The target is the spliceosomal protein DIB1 from Microsporidia.

Target sequence: MINTLESLDAVNGAVGGTSCKLVVVRFGDRGDPLCIHMDGLLERICLALSNYVEIYVCERSSVRELVDPMGLDSPVNIMCFFNRRHIKIDCSSGDNDKINFFIENEEMLIELFTLAYKAGVKGKGIVRSPFKLRELQGEI

Starting nanobody, numbered sequentially along the chain: QVQLVESGGGLVQPGGRLRLSCAASGFTFYFTGMQWYRQSPGTERELVAAISGIDGITDYGDSVKGRFTISRDNAKTTVYLEMNSLKPEDTATYYCSAEDGGKQYWGRGTQVTVSS

Folding the sequences together gives this model.
Amino acid sequence: MINTLESLDAVNGAVGGTSCKLVVVRFGDRGDPLCIHMDGLLERICLALSNYVEIYVCERSSVRELVDPMGLDSPVNIMCFFNRRHIKIDCSSGDNDKINFFIENEEMLIELFTLAYKAGVKGKGIVRSPFKLRELQGEI
Amino acid sequence: QVQLVESGGGLVQPGGRLRLSCAASGFTFYFTGMQWYRQSPGTERELVAAISGIDGITDYGDSVKGRFTISRDNAKTTVYLEMNSLKPEDTATYYCSAEDGGKQYWGRGTQVTVSS
């Protein structure tokens, strides 16, 4: 079961108030088909990751002041945080700040979040995807 | 590209006050912790003040507690250092700093001189 963050204060509370776990936030719109599909994937994996990852969803309209500064323009925008630090993910997408494309493969998504968690534990601010972008997008 | 640009330094008398500004760009400012460091000739850089991203938790070096205040304006992507009750010992180059992607970034610094 994935909790919804309904305000900027709620986002701040989740990111700032969670220790020893990776905080994952999907920004987007609940009515968007890609968000519905992505949220279904996130729901299926959240229990497997619950010991070290907390997953949230957030309506773009609830955090309008973040949309432009953070570039939350895609249908799906997934950002990771550990100990108040933004953890970047280099998927060779041209935007390391977030995952802003759909990933259908559950095992790849689990691996990316696990690597982001491990990076956070080690005090690092970025991970490199072990998968090619086309693999993540389901093209090979 | 990360850019940090300090301003507001100058010459001031003991007991005076200054406000330093650091304009930041090239990273996700809202989620990034910001710091002020200072360095006098012949010494190592020392942390003066820090403010976390998100919840704005502040921390201060012992020698400046109660006299200096760090703050941030997320809309202007700017961090400030309010410096009150300045002492000759506060004379230094003051640097704005941020950690992004595991790397520490620095501005060019602004000089603060406290002298009668």

All structures and binding effects described here are predicted by computation, and none has been measured.

## Mutant 1: position 54

What happens when the binder's CDR2 changes from I to G at position 54?

Prediction: The mutation is expected to help. I54 rests against the target's helical residues N12 and V15, whereas G54 only grazes N12. The binder's F31 also shifts, gaining the target's V15 and losing M79. Removing a bulky side chain may let the binder settle more comfortably against the helix. This mutant becomes the incumbent, the best design so far.

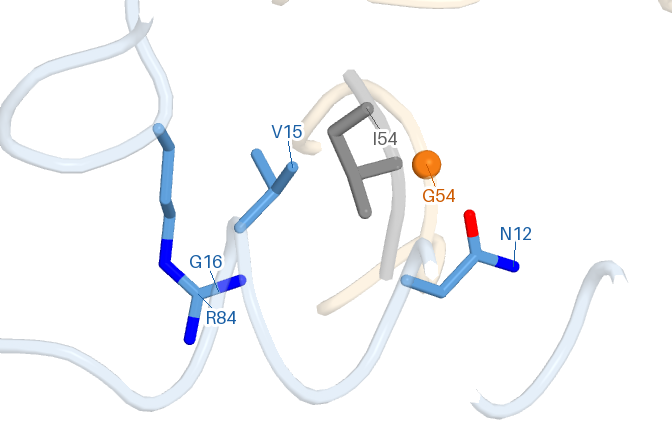
I to G at position 54 near the target's N12, V15, G16 and R84, with the old side chain in gray, the new in orange and target residues in blue. Here and below, any dashes link polar atoms that lie close in one sampled model; the text counts only contacts that most of the models share.

## Mutant 2: position 101

How does the incumbent respond to G to D at position 101, in CDR3?

Prediction: Predicted binding is stronger. G101 only brushes the target's K88, G125 and I126, while D101 forms a salt bridge with K88 and lies against I126. The new charge pair plausibly outweighs a lost contact between the binder's F31 and the target's V11. D101 is carried forward.

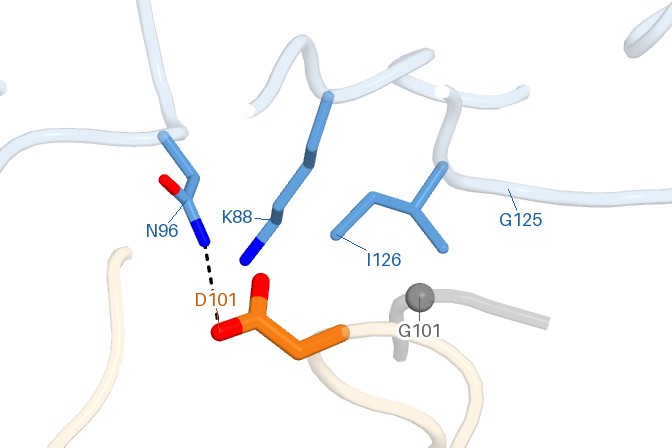
G to D at position 101, with the target's K88, N96, G125 and I126.

## Mutant 3: position 54

What follows from G to L at position 54, in CDR2?

Prediction: The calculation strongly disfavors it. G54 makes only light contact with the target's N12, and with leucine there the binder cannot be placed reliably. Bulk may be unwelcome beside this helix, although the contacts do not explain why the original isoleucine allowed a defined complex. The incumbent keeps G54.

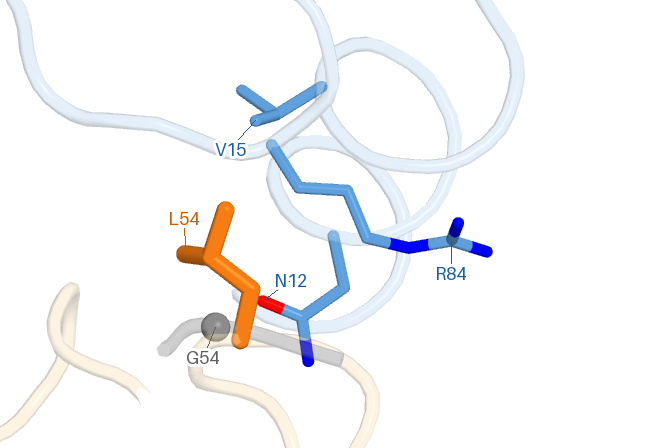
G to L at position 54, with the target's N12, V15 and R84.

## Mutant 4: positions 54 and 101

What if G to L at position 54, in CDR2, is paired with D to V at position 101, in CDR3?

Prediction: The pair is computed to be highly unfavorable. No dependable binding arrangement emerges. Valine cannot reproduce the salt bridge from D101 to the target's K88, but leucine in place of G54 is already very damaging alone, so the effect of V101 is unknown. Neither mutation is kept.

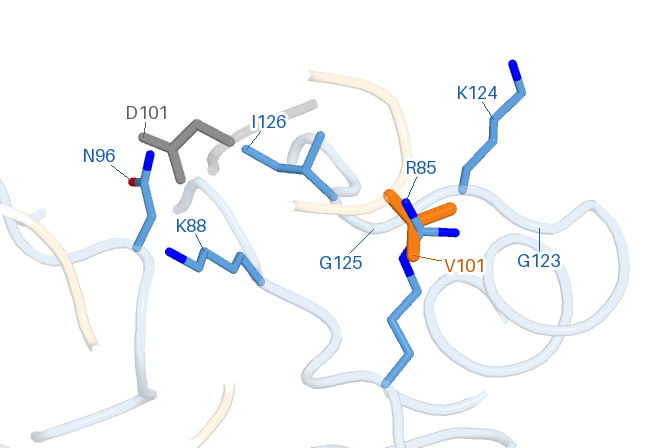
D to V at position 101, with the mutant laid onto the earlier design's pose and the target's R85, K88, N96, G123, K124, G125 and I126 drawn.

## Mutant 5: position 102

How does G to I at position 102, in CDR3, fare?

Prediction: This mutant is far inferior by the score. G102 just reaches the target's I126, and with isoleucine the model finds no convincing complex. Although two isoleucines could pack together, the loop may need glycine's small size or backbone freedom. G102 stays.

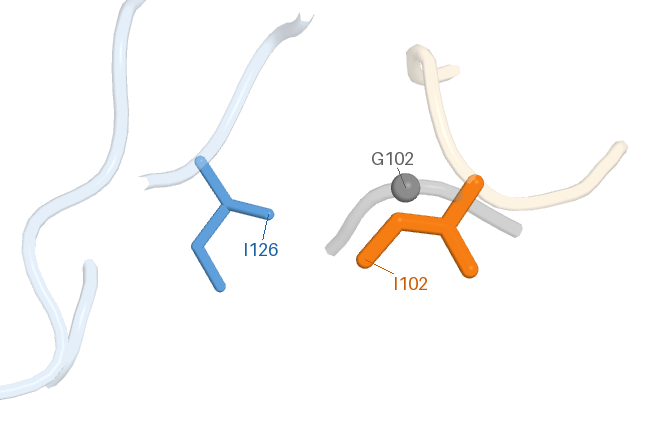
G to I at position 102, with the target's I126.

## Mutant 6: positions 28 and 57

What comes of T to K at position 28, in CDR1, together with I to L at position 57, in CDR2?

Prediction: The calculation favors the pair. In the incumbent, T28 touches the target's M70 and hydrogen-bonds to D97. The longer, positive K28 lies against P69, M70 and D97 and forms a salt bridge with D97. Both I57 and L57 contact the target's R84, while the binder's F31 loses V15. The salt bridge is a plausible source of the gain, but the two mutations are not tested separately. Both enter the incumbent.

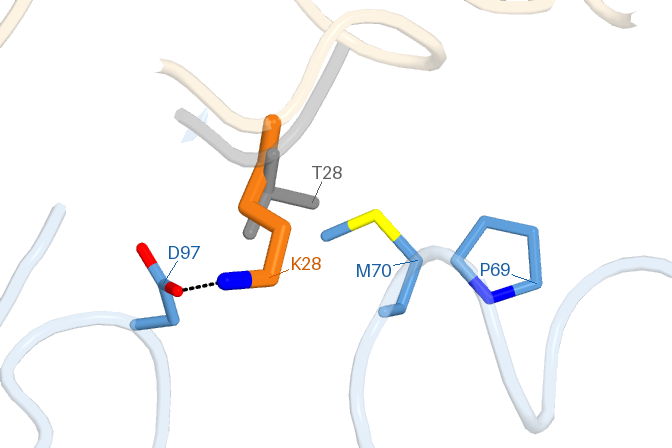
T to K at position 28, with the target's P69, M70 and D97.

## Mutant 7: position 31

What is the effect of F to D at position 31, in CDR1?

Prediction: It is expected to hurt greatly. F31 nestles among the target's L66, M70, M79, F81 and H86, a largely hydrophobic patch. With aspartate, the binder's placement becomes uncertain. A short, charged side chain would probably leave this patch unfilled and be costly to bury. F31 is retained.

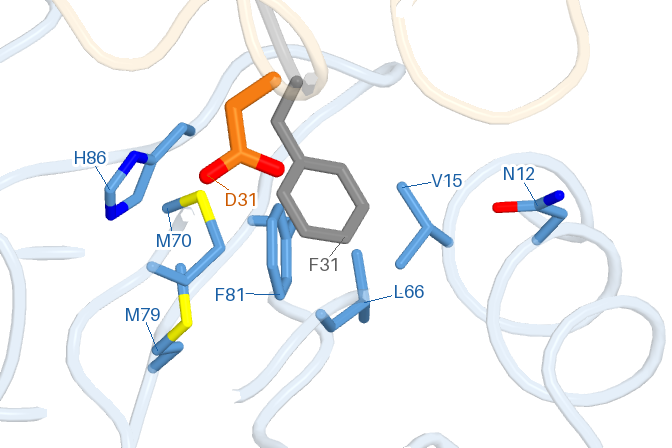
F to D at position 31, with the mutant laid onto the earlier design's pose and the target's N12, V15, L66, M70, M79, F81 and H86 drawn.

## Mutant 8: position 30

How does Y to F at position 30, in CDR1, compare with the incumbent?

Prediction: Predicted binding is weaker. Y30 presses against the target's L8 and L66 and hydrogen-bonds to N12. F30 touches all three but makes no hydrogen bond. Since the two side chains differ only by a hydroxyl, that bond probably matters. The incumbent keeps Y30.

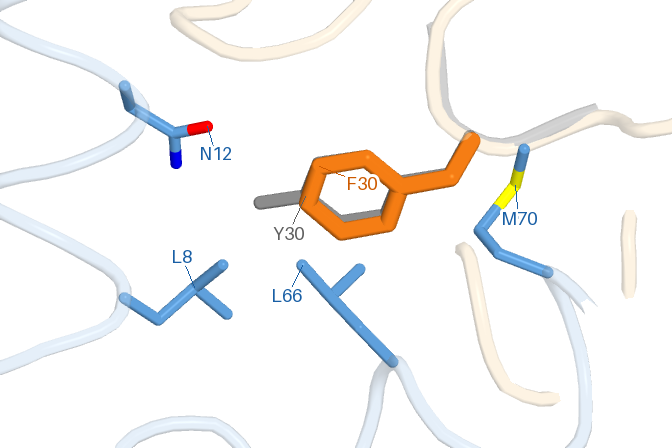
Y to F at position 30, with the target's L8, N12, L66 and M70.

## Mutant 9: position 101

What does D to G at position 101, in CDR3, do to the incumbent?

Prediction: The mutant is superior by the score. It gives up D101's salt bridge with the target's K88 and its packing against I126, leaving only faint contacts with K88, G125 and I126. The contacts do not explain this result, which reverses the preference in mutant 2. The binder now carries K28 and L57, so the preference may depend on the rest of the design, or may reflect variability in the calculation. G101 is carried forward.

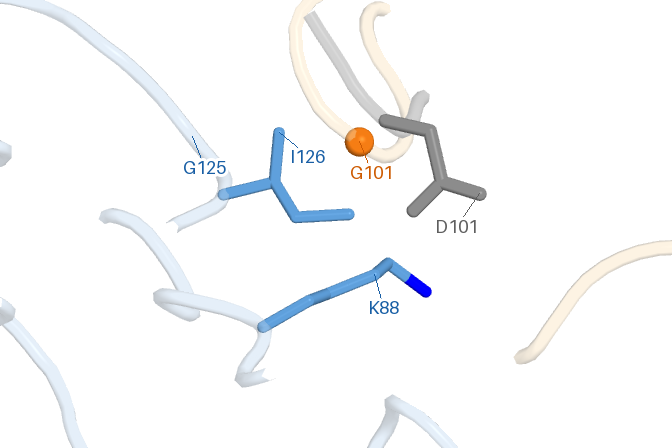
D to G at position 101, with the target's K88, G125 and I126.

## Mutant 10: position 57

What results from L to Y at position 57, in CDR2?

Prediction: Predicted binding is essentially unchanged. In the current incumbent, L57 only skims the target's R84. Y57 makes fuller contact with it, and the binder's S52 now meets it too. Aromatic rings often pair well with arginine, yet extra packing here appears to add little. L57 remains.

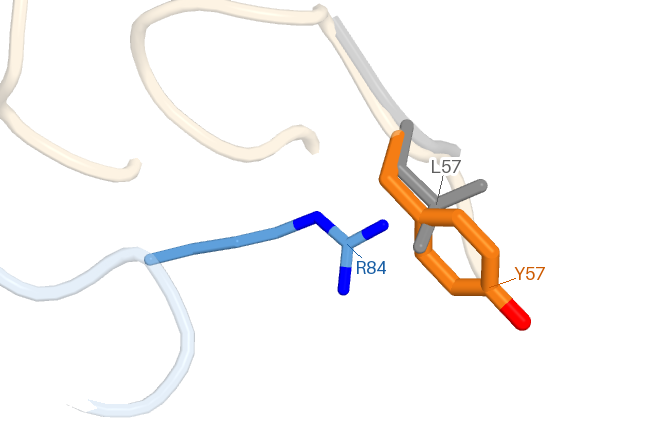
L to Y at position 57, with the target's R84.

## Mutant 11: position 30

What happens with Y to M at position 30, in CDR1?

Prediction: The mutation is computed to be very unfavorable. Y30 contacts the target's L8, N12 and L66 and hydrogen-bonds to N12, whereas the methionine mutant yields no trustworthy complex. Alongside the milder loss with phenylalanine, this suggests that both the ring and the hydroxyl contribute. Y30 stays in place.

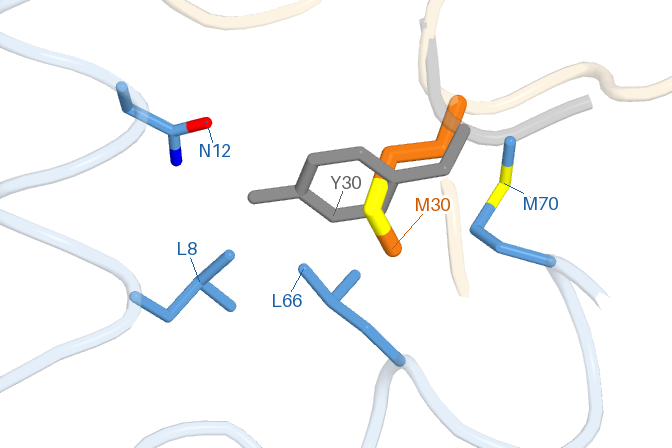
Y to M at position 30, with the target's L8, N12, L66 and M70.

## Mutant 12: position 99

How does the binder respond to E to P at position 99, in CDR3?

Prediction: The change is heavily disfavored by the calculation. E99 forms a salt bridge with R85 in a target loop, and with proline no clear binding position is found. Proline removes the charge and also constrains the backbone, so either effect could be responsible. E99 is kept.

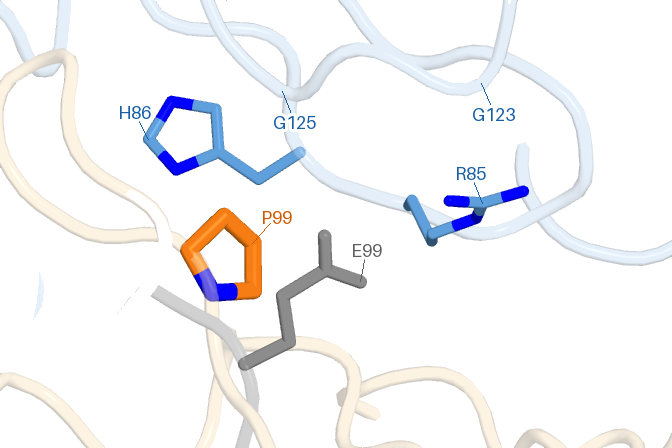
E to P at position 99, with the target's R85, H86, G123 and G125.

## Mutant 13: position 28

What follows from K to E at position 28, in CDR1?

Prediction: The charge reversal is expected to hurt. K28 lies along the target's P69 and M70 and pairs with D97. E28 instead touches and hydrogen-bonds to the target's H86, while the binder's F31 regains V15. These contacts apparently cannot make up for those lost, and the acidic D97 may repel glutamate. The incumbent retains K28.

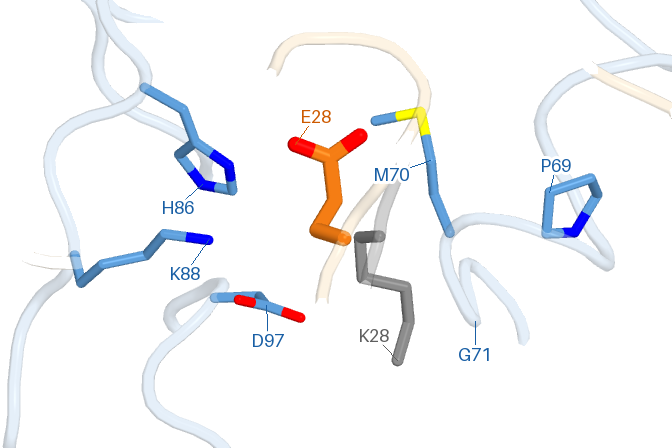
K to E at position 28, with the target's P69, M70, G71, H86, K88 and D97.

## Mutant 14: position 100

What is the outcome of D to R at position 100, in CDR3?

Prediction: Predicted binding is much weaker. D100 forms a salt bridge with the target's K88. The mutant docks differently, with R100 pairing with the target's E107. Arginine probably cannot sit comfortably beside the positive K88, and a salt bridge in another orientation does not compensate. D100 stays.

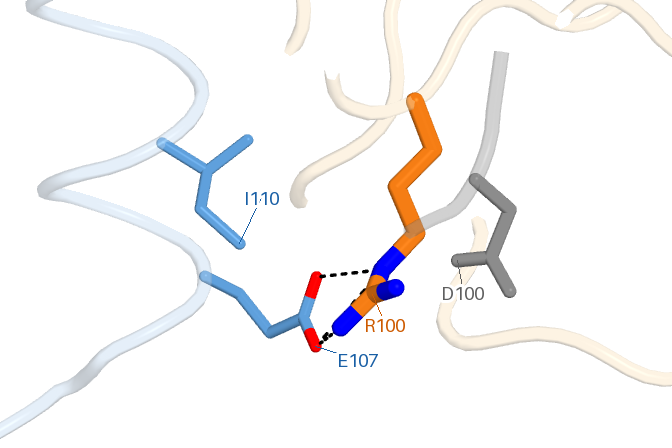
D to R at position 100, with the old binder laid onto the new pose and the target's E107 and I110 drawn.

## Mutant 15: position 31

How does F to M at position 31, in CDR1, fare?

Prediction: By the score, the mutant is greatly inferior. F31 now contacts the target's V11, L66, M70, M79 and F81, and with methionine the complex cannot be modelled with confidence. Since both aspartate and the nonpolar methionine fare so poorly, the patch seems to need the size and shape of a ring as well as hydrophobicity. F31 is kept.

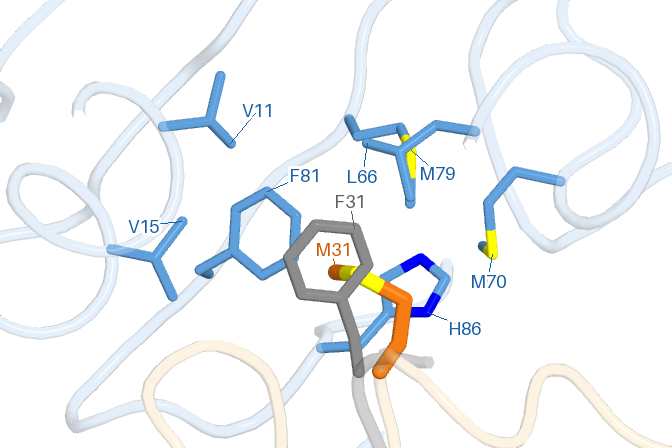
F to M at position 31, with the mutant laid onto the earlier design's pose and the target's V11, V15, L66, M70, M79, F81 and H86 drawn.

## What this target wants

The best design overall is mutant 9, which differs from the start by T to K at position 28, I to G at position 54 and I to L at position 57. Its predicted binding is far stronger than that of the starting nanobody, and its interface is modelled with confidence.

Final sequence: QVQLVESGGGLVQPGGRLRLSCAASGFKFYFTGMQWYRQSPGTERELVAAISGGDGLTDYGDSVKGRFTISRDNAKTTVYLEMNSLKPEDTATYYCSAEDGGKQYWGRGTQVTVSS

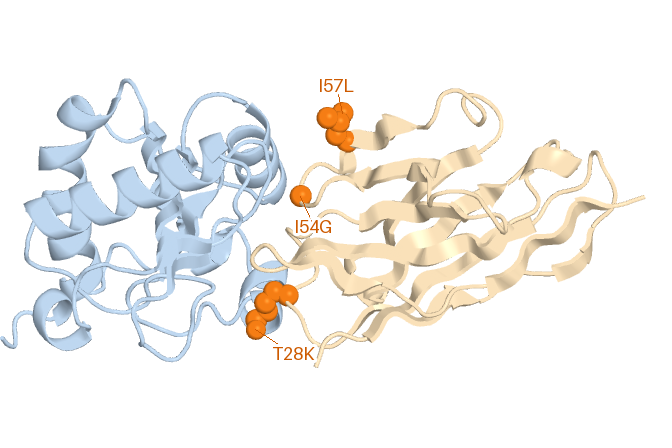
The whole final complex, with the target in pale blue, the binder in pale orange and the side chains that differ from the start as orange spheres.

The predictions favor two aromatic anchors in the binder's CDR1. F31 fills the hydrophobic patch formed by the target's V11, L66, M70, M79 and F81. Y30 lies against the target's L8 and L66 and adds a hydrogen bond to N12.

Around these anchors, the predictions favor complementary charges: the binder's K28 with the target's D97, E99 with R85, and D100 with K88. The binder's D55 also pairs with the target's R84, though it is never varied. Glycine is the preferred residue among those tried at binder positions 54 and 102. Leucine and tyrosine serve about equally at position 57, and the choice between glycine and aspartate at 101 may depend on context.

The calculations advise against replacing either aromatic anchor, even with hydrophobic methionine, reversing the charge at 28 or 100, placing proline at 99, or adding branched bulk at 54 or 102.